Target, pantetheine-phosphate adenylyltransferase from Nitrososphaerota: MMSKYKRGAVGGTFDILHMGHKHLLETTFQISDEVIIGVSSDNFVNKLNKTVINNYENRIKNIEYFIKSTFLNIPYNIYKLDDYFGPASFLDNIDVIVLTSENSHRLDSLNDERKSRGLSRLNGEIIELLNAKDGLPISTTRIKKGIIDSNGNSLI

Starting design, a 90-residue minibinder: DAELRRLLDDPLYRLLYDLNQLVYGGPGNRDDFLHAVRKFDSFRRRNPGAVRETSDVDLDLYDEPADRVQALFPSPDLYNEFLDEAFFYY

In silico complex, binder last:
Amino acid sequence: MMSKYKRGAVGGTFDILHMGHKHLLETTFQISDEVIIGVSSDNFVNKLNKTVINNYENRIKNIEYFIKSTFLNIPYNIYKLDDYFGPASFLDNIDVIVLTSENSHRLDSLNDERKSRGLSRLNGEIIELLNAKDGLPISTTRIKKGIIDSNGNSLI
Amino acid sequence: DAELRRLLDDPLYRLLYDLNQLVYGGPGNRDDFLHAVRKFDSFRRRNPGAVRETSDVDLDLYDEPADRVQALFPSPDLYNEFLDEAFFYY
Repeated sequence: MMSKYKRGAVGGTFDILHMGHKHLLETTFQISDEVIIGVSSDNFVNKLNKTVINNYENRIKNIEYFIKSTFLNIPYNIYKLDDYFGPASFLDNIDVIVLTSENSHRLDSLNDERKSRGLSRLNGEIIELLNAKDGLPISTTRIKKGIIDSNGNSLI
Repeated sequence: DAELRRLLDDPLYRLLYDLNQLVYGGPGNRDDFLHAVRKFDSFRRRNPGAVRETSDVDLDLYDEPADRVQALFPSPDLYNEFLDEAFFYY
């Protein structure tokens, strides 16, 4: 299999797997021969006082169900994130990180950390946020509030 | 860096700086902190009156940066919304 990159990385909390998360994962799998997915641990989520609906185990189950139903024969690994720097900060065999326009500034911070460790710079694949039907971005918070569903359809 | 120094003299932005360090595991990148400041200011403009002033909260009741910043928010949902806009990790 020949993709643009040998190994791509993507990360997040993935509390409620919505179309925006699916777009991020789809892009990563489309451009990579293999994928590393960083998923926030419950401990890290709690450290930030972040409220999630799904614990780590359930978040992983939802991600793996989506991947296995969508991307056949592309190897992947899920890395539990106990802090803010995941495998993209310390593995030298990652070629690309997939980011959104809202977190693209993180690419410079990540590459500064990699430079301090003697690693090569990552390429960044920047995607646009998906908007819901009301023209605003799809987000877990808006789903939790009952404003939209996971596909971006208005509920109120 | 005159802009950074000016921001850190403000108790509110000092709290954001401490939270930024917790999120990123150290002094952090200047641009990460400035990003968090811009998102916090944007959040407050979009949600007028929602976030408390530091003078209105007894921050000495809290030991950790995340607890202190969360105490400024009226609900966990608004705090989560801010975190999702201001900080990203992978």

On one side of the site, the starting binder packs against the target's Leu48 and makes polar contacts with the adjoining Asn49, Lys50 and Thr51. It also meets target Tyr84, the helix carrying His105, Arg106 and Ser109, and another bearing Thr141 and Lys145. All structures and binding outcomes here are computed, not measured.

## Variant 1: D32R and H35E

In the starting design, which is the first lead, binder Asp32 forms a salt bridge with target Arg106 and a hydrogen bond with Ser109, while binder His35 rests against target His105. Replacing both is expected to reduce affinity. No reliable binding pose emerges. An arginine facing Arg106 may be repelled, but the effects of the two substitutions cannot be separated.

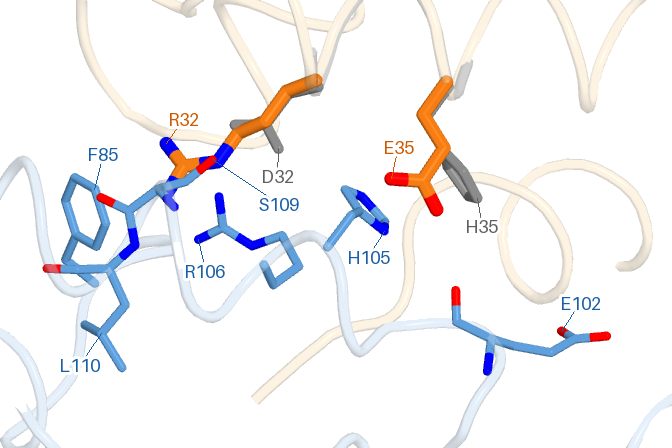
D32R and H35E laid onto the earlier pose, with old side chains in gray, new ones in orange and target residues, including His105, Arg106 and Ser109, in blue. These views use one predicted model apiece and draw its polar contacts as dashes; the discussion ignores those that don't recur across predictions.

## Variant 2: Y79I

Tyr79, in binder helix 5, lies against target Asn49 and hydrogen-bonds to the backbone of Leu48. Isoleucine here is expected to reduce affinity. The binder can no longer be placed with confidence, perhaps because a short, branched side chain cannot cover Asn49 as an aromatic ring does.

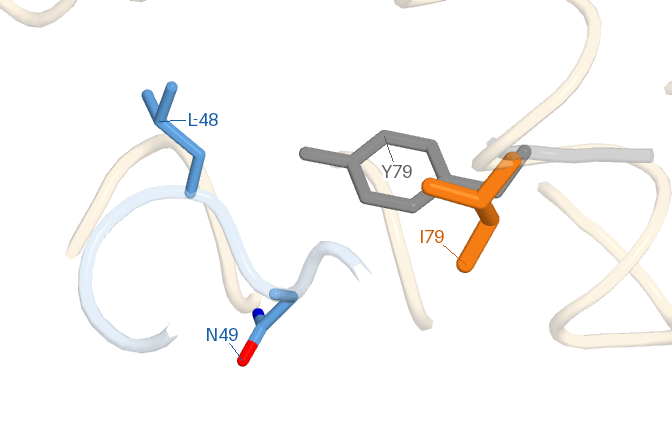
Y79I beside target Leu48 and Asn49.

## Variant 3: A66L

Ala66, in binder helix 4, sits against target Leu48. Reduced affinity is expected with leucine, and the pose becomes uncertain. Although leucine suits a hydrophobic partner, it is probably too large for this space.

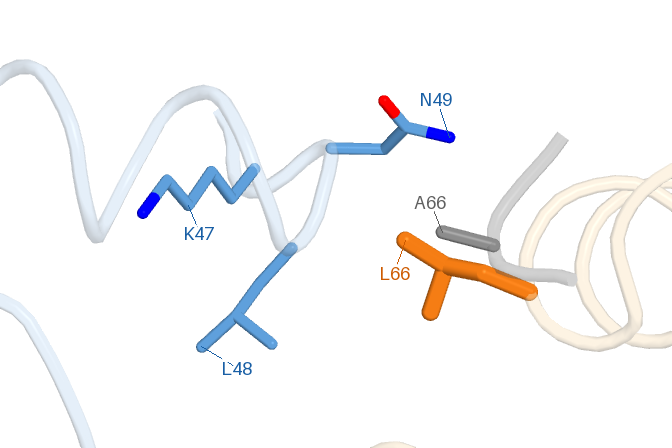
A66L near target Lys47, Leu48 and Asn49.

## Variant 4: G26T

Gly26 lies in a binder loop and only grazes target Tyr84. Threonine is expected to leave affinity about the same. It finds no lasting partner on the target, which likely explains why it adds nothing.

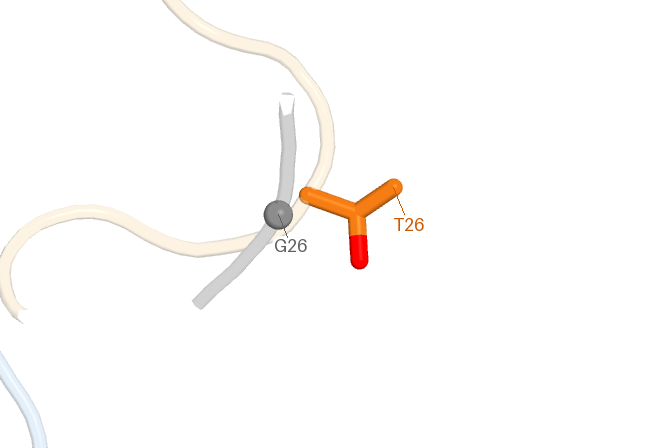
G26T, with no target residue close enough to be drawn.

## Variant 5: A66V

Binder Ala66, next to target Leu48, now becomes valine. Predicted affinity hardly moves, so alanine stays. Valine touches both Leu48 and Asn49, suggesting that there is room for a little more bulk, though not for leucine.

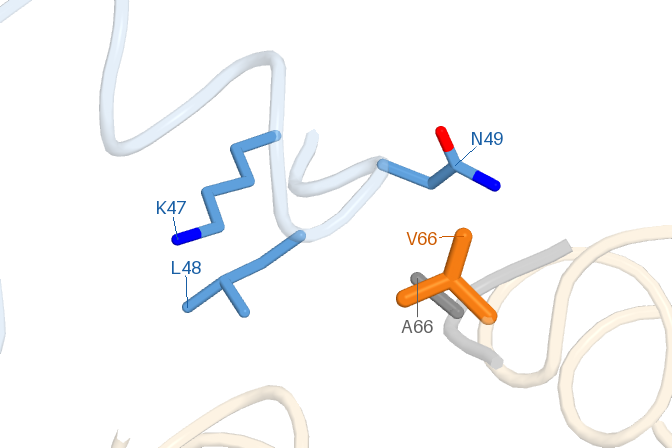
A66V near target Lys47, Leu48 and Asn49.

## Variant 6: F88W

Phe88, in the binder's C-terminal tail, leans on target Asn103. No real change in affinity is expected from tryptophan. The larger ring only brushes target Gly11 and Arg106, so its extra surface seems to go unused.

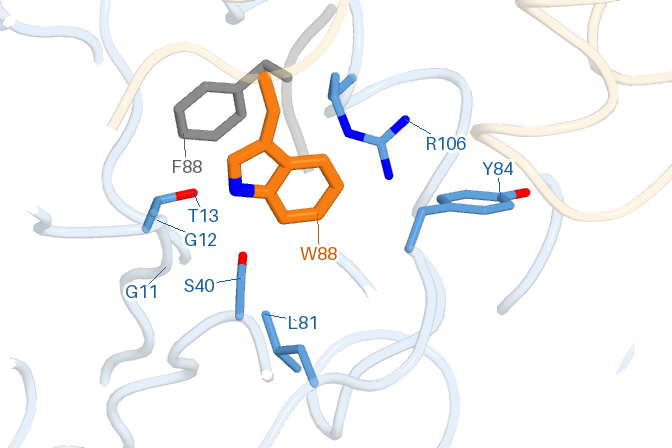
F88W among target residues including Gly11, Tyr84 and Arg106.

## Variant 7: V23L and F88W

Val23, in binder helix 2, contacts target Leu48, and binder Phe88 contacts target Asn103. Together these substitutions are expected to reduce affinity. Leu23 still meets Leu48, Trp88 lies against target Leu99, Asn103 and Arg106, and binder Tyr24 gains a hydrogen bond to Arg106. These contacts do not explain the loss. Since F88W alone is neutral, the cause is probably V23L or the combination.

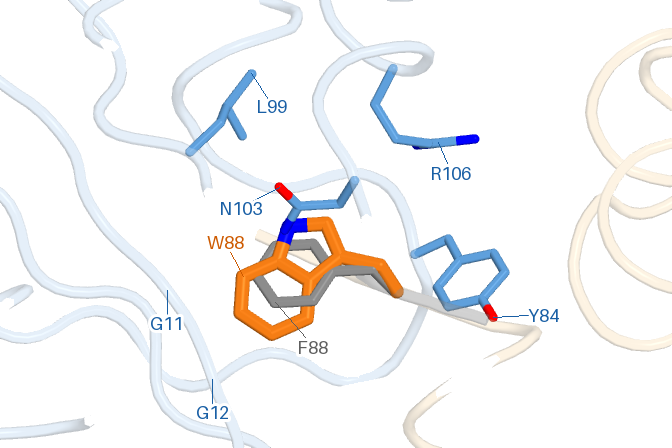
F88W in the double variant, near target Leu99, Asn103 and Arg106.

## Variant 8: G26L

Leucine replaces binder Gly26, at the edge of target Tyr84. Affinity is expected to stay much as it is. Binder Tyr89 picks up a contact with target Leu48, but Leu26 makes no stable contact of its own. As with threonine, the side chain seems poorly placed to engage the target.

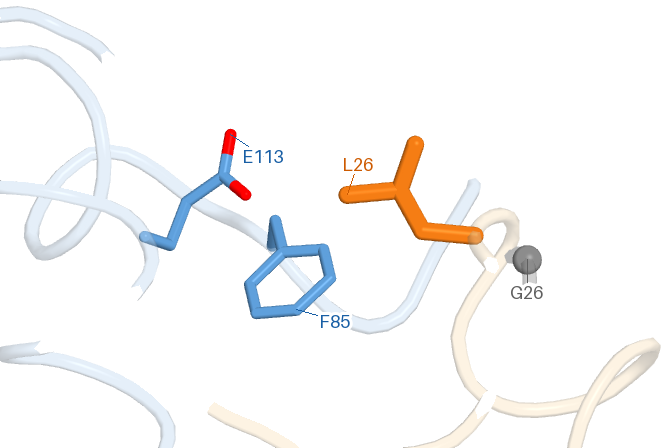
G26L with target Phe85 and Glu113.

## Variant 9: D67W and Q70I

Asp67 and Gln70, in binder helix 4, both hydrogen-bond to target Asn49, and Gln70 also packs against it. This pair of substitutions is expected to reduce affinity sharply. No dependable pose is found. The bulk of tryptophan, the loss of the glutamine or the removal of both polar partners at once could be responsible.

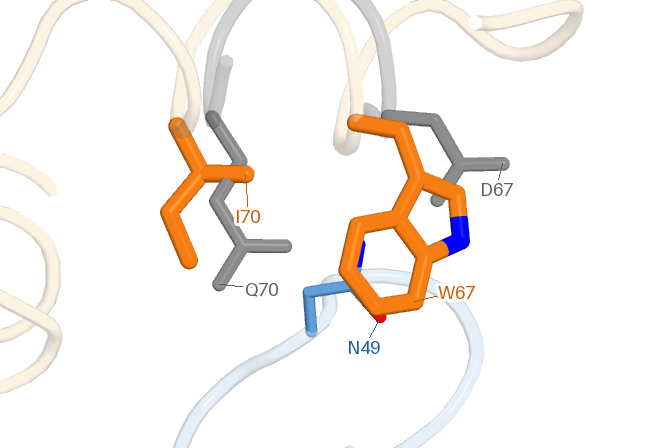
D67W and Q70I around target Asn49.

## Variant 10: F88Y

This substitution adds a hydroxyl to binder Phe88, which rests on target Asn103. Expected affinity is essentially unchanged. Tyrosine keeps that contact, and binder Tyr89 gains one with target Leu48. In this pose, position 88 appears indifferent to which of these aromatic rings it carries.

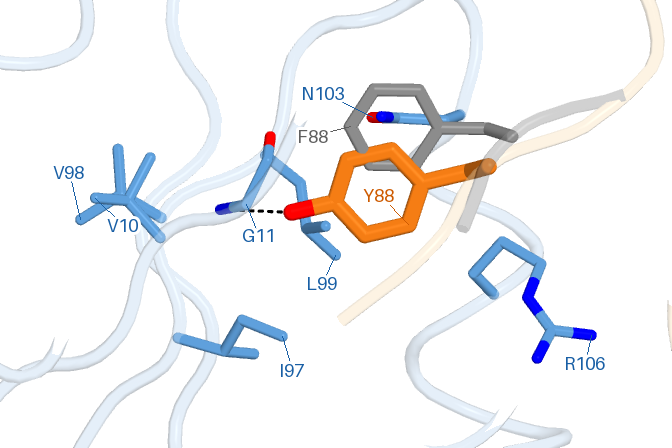
F88Y near target Leu99, Asn103 and Arg106.

## Variant 11: P27R

Pro27, in the loop after binder helix 2, has no persistent contact with the target. Arginine is expected to enhance affinity greatly, and this variant becomes the current lead.

Arg27 forms a salt bridge with target Asp83 and lies against Phe85. Elsewhere, binder Tyr24 gains a hydrogen bond to target Arg106, binder Phe87 and Tyr90 meet target Tyr84 and Phe85 respectively, and binder Asp32 loses its bond to target Ser109. A long, positive side chain can reach the carboxylate while covering an aromatic ring, which apparently outweighs the like charge of target Arg117 nearby.

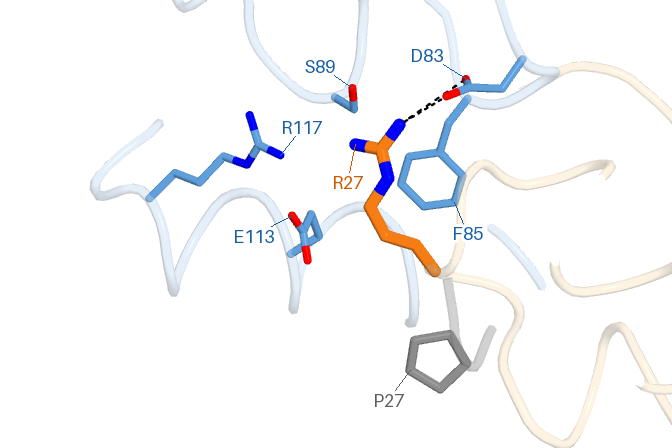
P27R, with the old binder laid onto the new pose, near target Asp83, Phe85, Glu113 and Arg117.

## Variant 12: L19F

Leu19, in binder helix 2, only just reaches target Leu48. Phenylalanine is expected to enhance affinity, and it joins Arg27 in the current lead.

The ring packs against Leu48, probably burying more of that hydrophobic side chain. The pose also shifts, which may contribute. Binder Tyr24 moves its hydrogen bond from target Arg106 to His105, binder Asn29 and Asp32 bond to target Asp112 and Ser109 respectively, and binder Phe88 lets go of target Asn103 and Arg106.

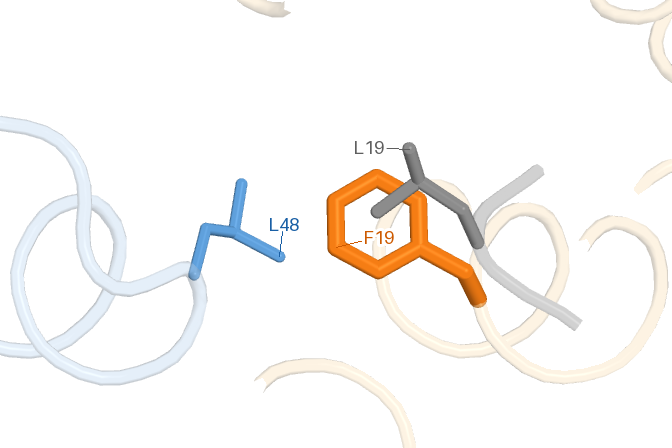
L19F beside target Leu48.

## Variant 13: R27Y

In the current lead, binder Arg27 forms salt bridges with target Asp83 and Glu113 and rests on Phe85. A large reduction in affinity is expected with tyrosine. Tyr27 settles against target Tyr84 and the pose moves. Despite new contacts with target Arg106 and Ser109, binder Phe19 leaves Leu48 and binder Val23 leaves Tyr84. Aromatic packing apparently cannot replace arginine's charge and reach.

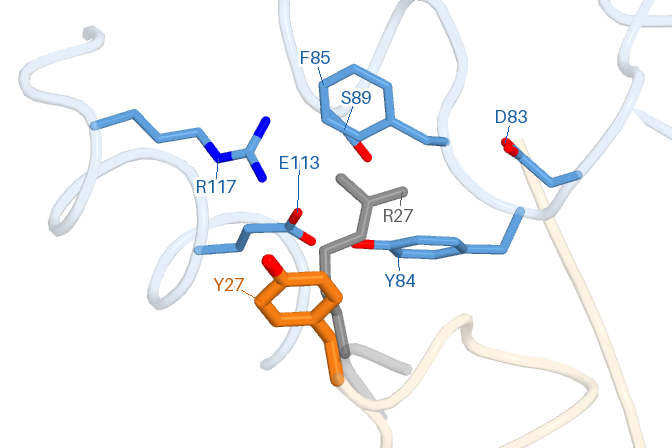
R27Y near target Asp83, Tyr84, Phe85 and Glu113.

## Variant 14: D67A

Binder Asp67, hydrogen-bonded to target Asn49, is trimmed to alanine. Affinity is expected to hold steady, and the current lead keeps aspartate. Ala67 scarcely reaches Asn49, while the backbone of binder Tyr90 gains a hydrogen bond to target Thr140. The aspartate's bond thus looks dispensable, pointing to tryptophan's bulk or the change at Gln70 as the trouble in variant 9.

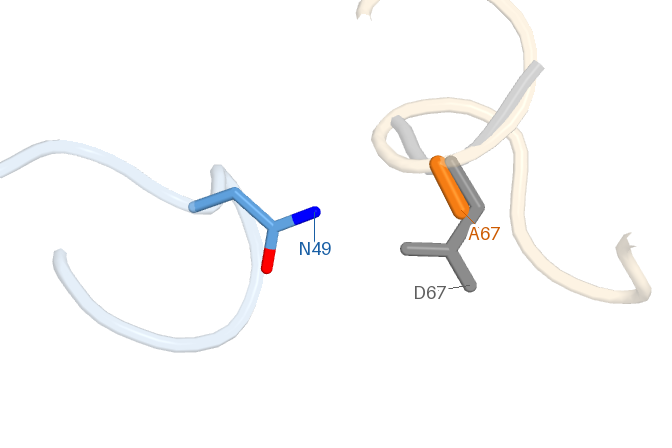
D67A beside target Asn49.

## Variant 15: Y79F and Y89P

Binder Tyr79 touches target Asn49 and bonds to the Leu48 backbone, while binder Tyr89 now lies against target Glu102 and Leu129. The two substitutions are expected to enhance affinity, and both enter the current lead.

Phe79 stays on Asn49, and Pro89 on Glu102. Binder Asn80 gains a hydrogen bond to the Asn49 backbone, and the backbone of binder Tyr90 bonds to target His18 and Thr140. Proline may stiffen the tail in a useful shape, though neither substitution can be credited alone. Set beside Y79I, the result suggests that the ring at position 79 matters more than its hydroxyl.

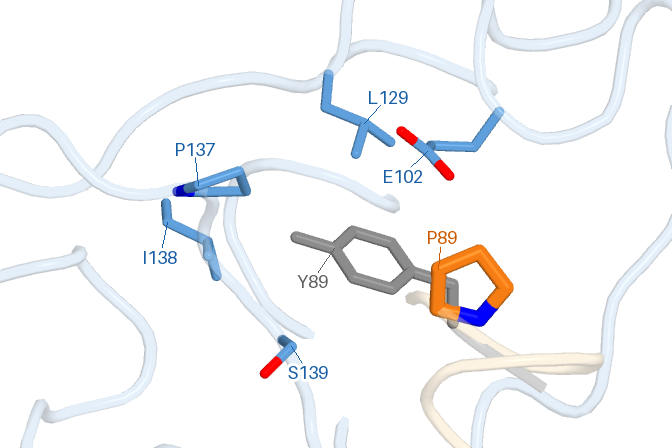
Y89P near target Glu102 and Leu129.

## The resulting design

The best design carries L19F, P27R, Y79F and Y89P, which together are expected to enhance affinity greatly over the start.

Final sequence: DAELRRLLDDPLYRLLYDFNQLVYGGRGNRDDFLHAVRKFDSFRRRNPGAVRETSDVDLDLYDEPADRVQALFPSPDLFNEFLDEAFFPY

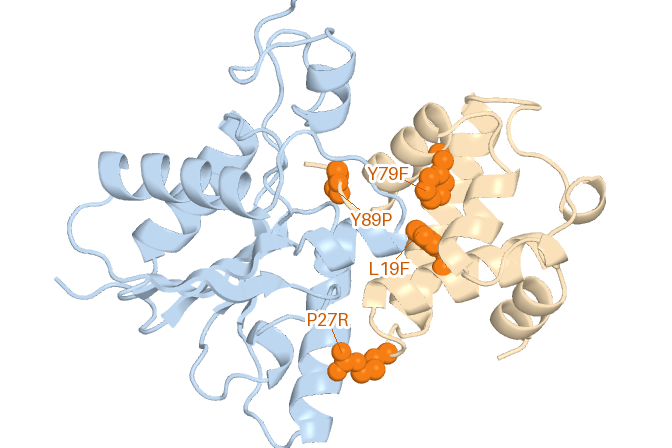
The whole final complex, with the target in pale blue, the binder in pale orange and side chains that differ from the start as orange spheres.

## What this target wants

The predictions most clearly favor arginine at binder position 27, reaching target Asp83, Glu113 and Phe85. Around target Leu48 they favor hydrophobic side chains of matched size: phenylalanine at binder position 19, alanine or valine at 66, and probably valine at 23. Target Asn49 appears best served by an aromatic ring at binder position 79, perhaps supported by Gln70. Proline at binder position 89 is favored in company with Phe79, with the neighboring Tyr90 held against target His18 and Thr140.

Binder positions 26 and 88 tolerate the single substitutions tried in the starting design, and 67 accepts alanine, all without predicted gain. The predictions disfavor tyrosine at 27, leucine at 66 and isoleucine at 79, along with the pairs D32R with H35E, V23L with F88W, and especially D67W with Q70I.